User: The target is a PDZ domain-containing protein from an Acidobacteriota bacterium, possibly just one domain of it.

Target: MFHNLSRTIVVAALLAGAAAVHADDPKCSASARECEQRIRQMLSGRRFLGVTIEEQRPGGLVVKAITAKSPAERYGLKEGDRLIALNGRSLTQASAKEFKQILAGARADGKLWLIIWRRGAYRRVDAQLEPYTKEQIDKIIAAHLAESHTTTAGAQ

Starting antibody Fv: VH: EVQLVQSGAEVKKPGESLKISCQAFGYTFTDYFMEWIRQMPGQGLEWIGLIDPKLGFINYNENFKGQATLSADKSSSTAYLQWSSLKASDTAMYFCARGNGPDEFSGPNGYWGQGTMVTVSS VL: DVVMTQTPLSLPVTPGEPASISCTSGQSSVDSDEDTSLHWYLQKPGQSPKLLIYKVSNRFSGVPDRFSGSGSGTDFTLKISRVEAEDVGVYFCSQEKINSSTFGQGTKLEIK

How does this design sit on the target?

Model: Every structure and binding effect here is computed, and none of the antibodies has been made or measured. Numbering runs sequentially along each chain. Antibody residues are marked VH or VL, and unmarked residues belong to the target.

The Fv covers a patch of strands and the R119–G120 loop. VH F33, VH L50 and VH F57 surround Y122, which hydrogen-bonds to VH N59 and the backbone of VL I98. VH D31 and VH D52 form salt bridges with R124, while CDR-H3 meets R123 and CDR-L1 reaches the loop.

User: What does VH F57W do?

Model: Its predicted effect is positive, and it is carried forward. Both rings at this CDR-H2 position lie against I84, I115 and Y122, but the broader indole probably covers that hydrophobic patch better. Nearby, VL I98 gains packing against Y122 as VH L50 loses it.

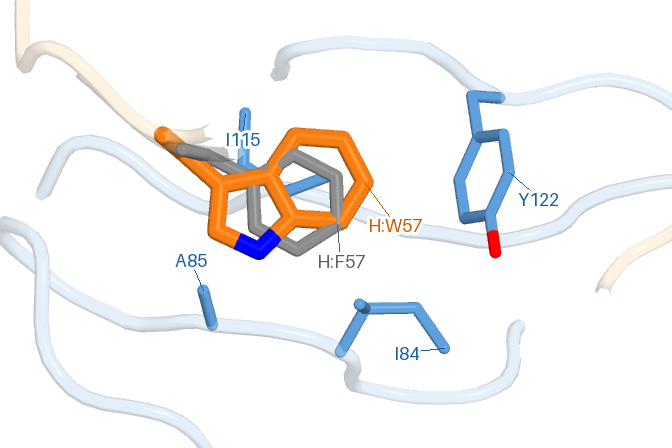
VH F57W beside I84, A85, I115 and Y122, with the old side chain gray, the new one orange and target residues blue. These views use one predicted model apiece and draw its polar contacts as dashes; a bond that most other predictions lack is treated as absent in the text.

User: What about VH L55T with VL S37Y/S101T?

Model: The predicted effect is positive, so all three mutations join the best design so far. In CDR-L1, serine at VL 37 rests only on G120, whereas tyrosine also lies along R119 and hydrogen-bonds to its backbone. The smaller VH T55 keeps W113 but gives up N87, and VH E104 loses its salt bridge to R118. VL 101 has no stable contact either way. The tyrosine's reach is a plausible source of the gain, though no variant isolates it.

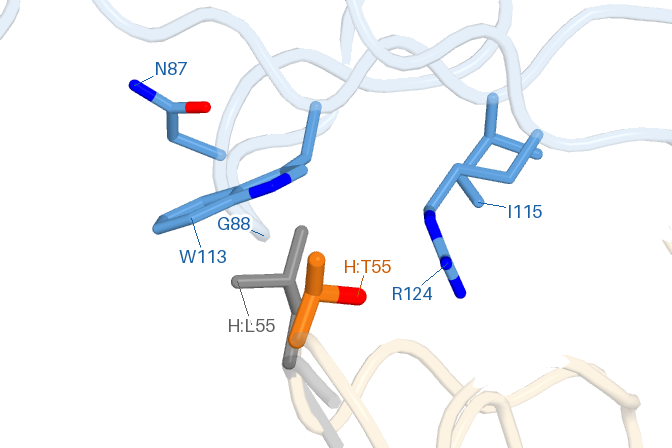
VH L55T near N87, W113, I115 and R124.

User: How does VH F33M with VL D33F/Y37I fare?

Model: It has a negative predicted effect and is dropped. In CDR-H1, VH F33 spans I115, Y122 and R123, but methionine holds only Y122. VL I37 keeps G120 and loses R119, VL F33 finds no lasting partner, and the Fv shifts. Removing two aromatic rings from the interface probably costs useful packing.

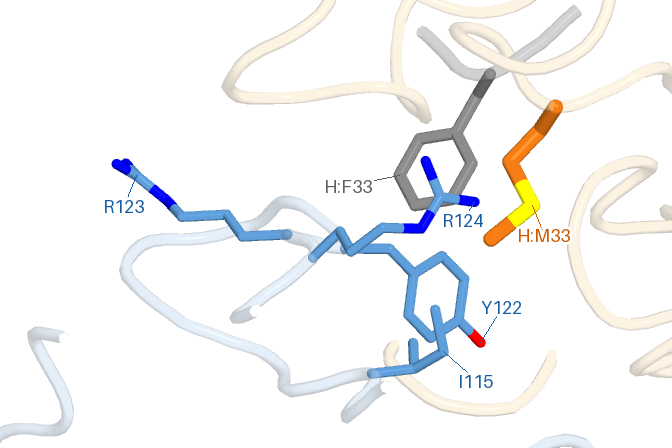
VH F33M with I115, Y122, R123 and R124.

User: And VL I98P?

Model: The prediction is negative, so isoleucine stays. Proline at this CDR-L3 position preserves the W117 contact and the backbone hydrogen bond to Y122, but no longer packs against that tyrosine. This suggests that the branched hydrophobic side chain adds something the hydrogen bond cannot supply.

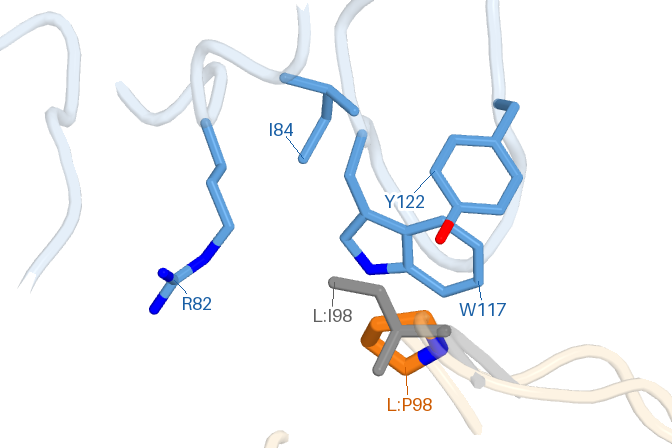
VL I98P among R82, I84, W117 and Y122.

User: What happens with VH K54D/N100V?

Model: The predicted effect is strongly negative, and neither mutation is kept. Beforehand, VH K54 leans on W113 and R124, and VH N100 in CDR-H3 hydrogen-bonds to the Y122 backbone. Valine's side chain cannot make that bond, which may matter, but the variant has no reliable placement from which to read new contacts.

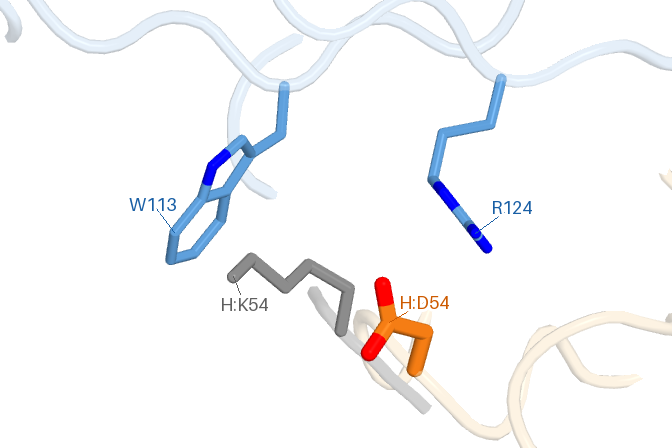
VH K54D next to W113 and R124.

User: What does VH L50Y/N100L/G101L give?

Model: A large negative effect is predicted, so it is discarded. How this variant would sit is uncertain. It removes the VH N100 amide, enlarges VH 50 beside Y122, and adds a side chain to VH G101, whose backbone bonds to R123. Crowding and lost hydrogen bonding are both possible causes.

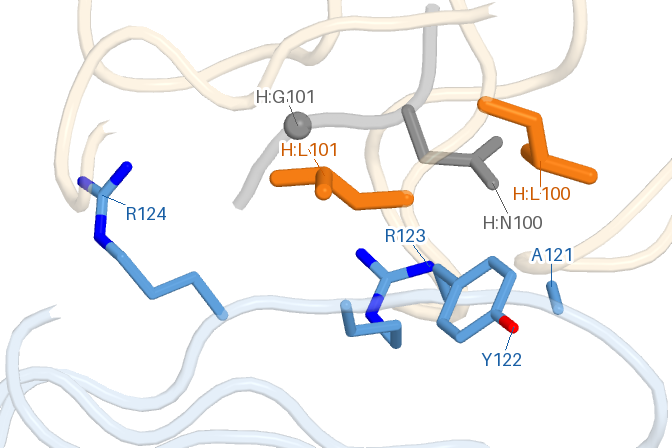
VH N100L/G101L by A121, Y122, R123 and R124, with the variant overlaid on the earlier design's pose.

User: And VH N100Y alone?

Model: Its predicted effect is negative, and asparagine remains. Tyrosine rests against A121 but loses the hydrogen bond to the Y122 backbone. As a single mutation, it gives more direct evidence that a compact polar group suits this spot better than a large ring.

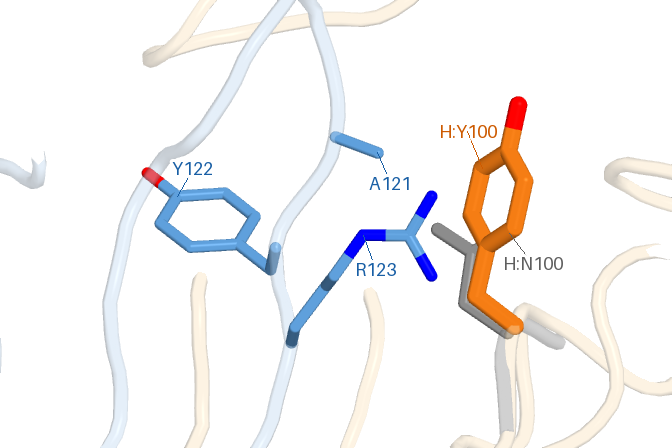
VH N100Y alongside A121, Y122 and R123.

User: How about VL E34G/K97S?

Model: The predicted effect is about neutral, leaving the best design so far unchanged. VL 34 in CDR-L1 has no persistent contact before or after, and VL 97 in CDR-L3 only grazes W117 in both forms. These charged side chains seem peripheral.

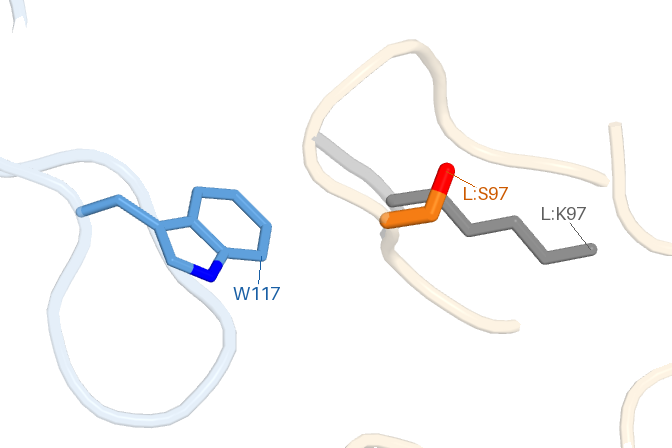
VL K97S near W117.

User: What comes of VH G101R/E104T with VL T36K?

Model: The prediction is sharply negative, and the variant is set aside. VH G101 and VH E104 both hold R123 through backbone hydrogen bonds, and both bonds disappear as the Fv adopts a different pose. VH R101 merely brushes Y122, VH T104 disengages, and VL 36 remains without a stable contact. Added positive charge may suit this arginine-rich site poorly, and replacing glycine may distort CDR-H3.

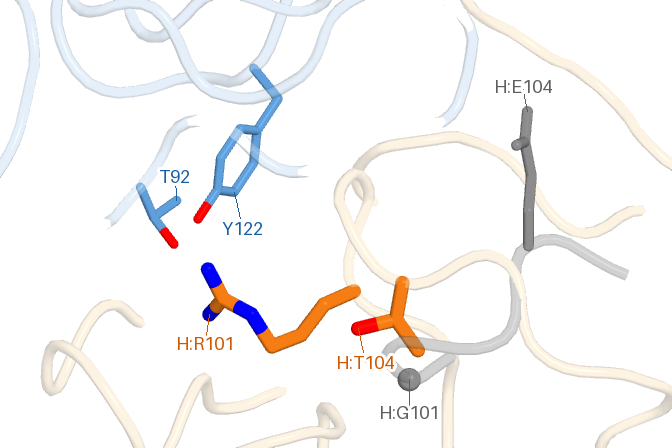
VH G101R/E104T with T92 and Y122, showing the old binder overlaid on the new pose.

User: What about VH K54E with VL E96P?

Model: The predicted effect is positive, making this the best design so far. VH E54 leaves W113 but stays against R124, putting an acid where a positive charge faced the arginine. That probably helps, although it forms no modelled salt bridge. In CDR-L3, VL P96 settles onto G120, which glutamate only skimmed. Packing also appears between VH L50 and Y122, VH W57 and W113, and VH N100 and A121, while VH D52 loses I115 and VH W57 loses A85.

Neither mutation can take sole credit. The earlier acid at VH 54 accompanied VH N100V, which could have masked any benefit.

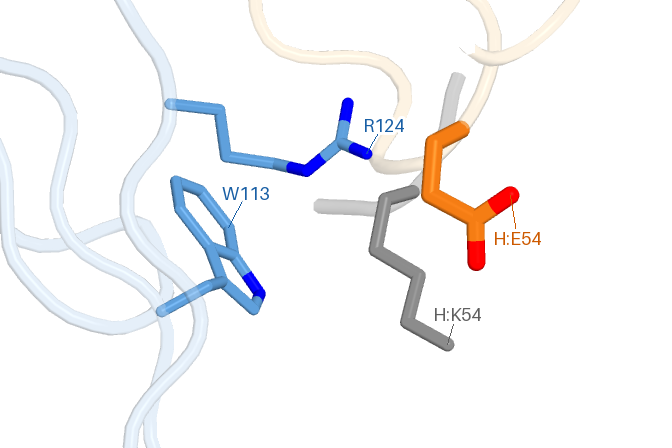
VH K54E beside W113 and R124.

User: What does VH S106A/G107I change?

Model: Its predicted effect is roughly neutral, and it is not adopted. VH 106 makes only glancing contacts in either form, and VH I107 loses glycine's faint touch on G120 and A121. This stretch of CDR-H3 apparently offers extra hydrophobic bulk little to rest on.

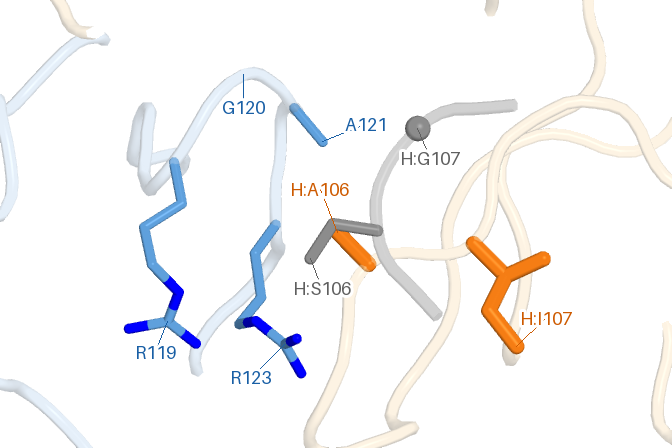
VH S106A/G107I near R119, G120, A121 and R123.

User: And VH N100K with VL Y37N/P96G?

Model: The effect is predicted to be strongly negative, so none is retained. The replaced residues cover R119, G120 and A121 and bond to the Y122 backbone. No dependable pose emerges to explain the result, but lost loop packing and a lysine close to R123 could both contribute.

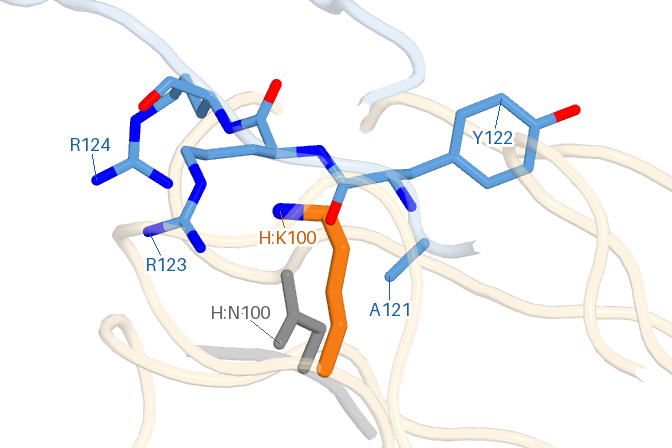
VH N100K by A121, Y122, R123 and R124, with the variant superimposed on the earlier design's pose.

User: How does VH T30S/F33L with VL Y37L do?

Model: The predicted effect is large and negative, and the best design so far stands. VH S30 preserves threonine's backbone hydrogen bond to R124. However, VH L33 loses I115 and R123 and scarcely reaches Y122, while VL L37 keeps G120 without R119. Hydrophobicity alone seems a poor substitute for the broad, flat rings.

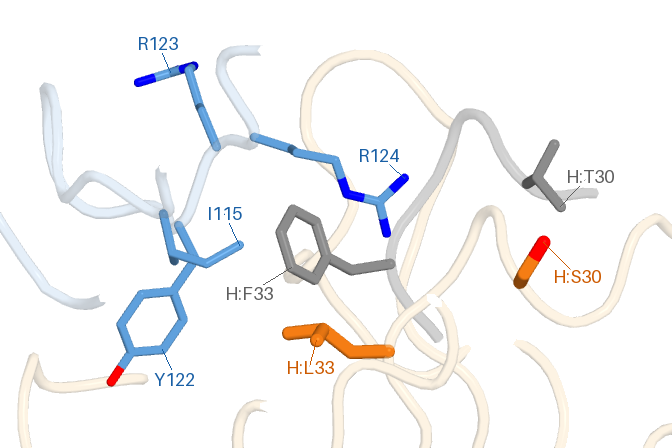
VH T30S/F33L with I115, Y122, R123 and R124.

User: What about VH F33Q/L50Y?

Model: This pair is strongly negative in the prediction and is dropped. Both original residues press against Y122, and the variant cannot be placed with confidence. Polar glutamine may fail to replace the ring's packing, while tyrosine may crowd VH 50 in CDR-H2.

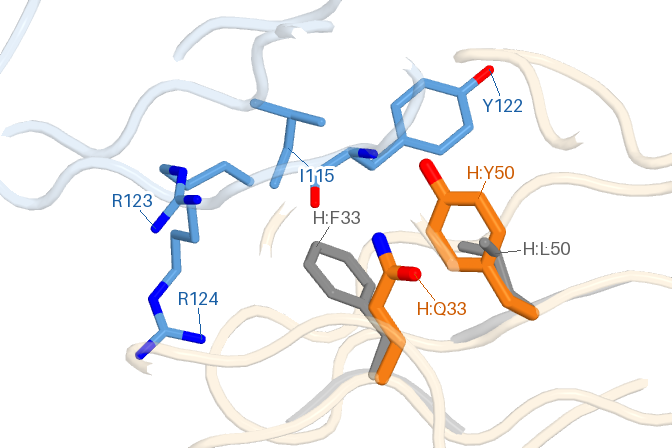
VH F33Q/L50Y near I115, Y122, R123 and R124, with the variant overlaid on the earlier design's pose.

User: And VH N100M with VL N99I?

Model: A strongly negative effect is predicted, so both asparagines stay. VH M100 touches Y122 but gives up the hydrogen bond to its backbone and the A121 contact. VL 99 hardly meets Y122 either way, yet its neighbour VL I98 loses packing against I84 and Y122. The missing bond and a disturbed CDR-L3 may share the blame.

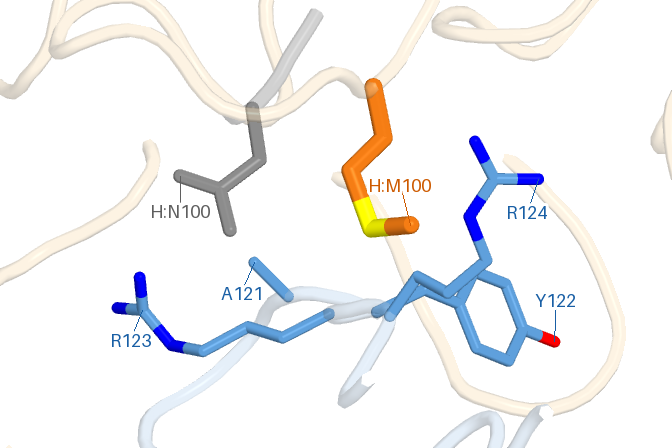
VH N100M beside A121, Y122, R123 and R124.

User: Which design is best overall, and what does this target want from a binder?

Model: The best carries VH K54E/L55T/F57W and VL S37Y/E96P/S101T, with a large positive predicted effect relative to the start.

Final design: VH: EVQLVQSGAEVKKPGESLKISCQAFGYTFTDYFMEWIRQMPGQGLEWIGLIDPETGWINYNENFKGQATLSADKSSSTAYLQWSSLKASDTAMYFCARGNGPDEFSGPNGYWGQGTMVTVSS VL: DVVMTQTPLSLPVTPGEPASISCTSGQSSVDSDEDTYLHWYLQKPGQSPKLLIYKVSNRFSGVPDRFSGSGSGTDFTLKISRVEAEDVGVYFCSQPKINSTTFGQGTKLEIK

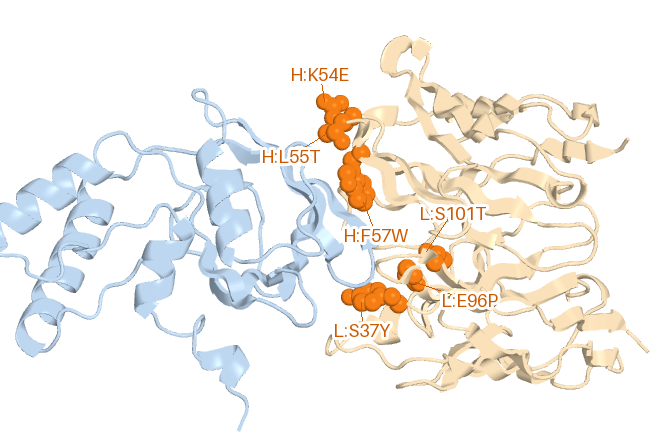
The whole final complex, with the target pale blue, the binder pale orange and side chains that differ from the start as orange spheres.

The predictions favor aromatic and hydrophobic packing around Y122 and the neighbouring strands: phenylalanine at VH 33, tryptophan at VH 57, leucine at VH 50 and isoleucine at VL 98. Asparagines at VH 59 and VH 100 supply hydrogen bonds to Y122, while the CDR-H3 backbone holds R123. Acids at VH 52 and VH 54 face R124, and VL Y37 and VL P96 cover the R119–G120 loop.

Single mutations support the choices at VH 57, VH 100 and VL 98; the rest depend on grouped mutations or modelled contacts. Within that limit, the predictions disfavor replacing VH N100, removing the rings at VH 33 and VL 37, putting proline at VL 98, enlarging VH 50 or VH 101, and adding positive charge near the target's arginines.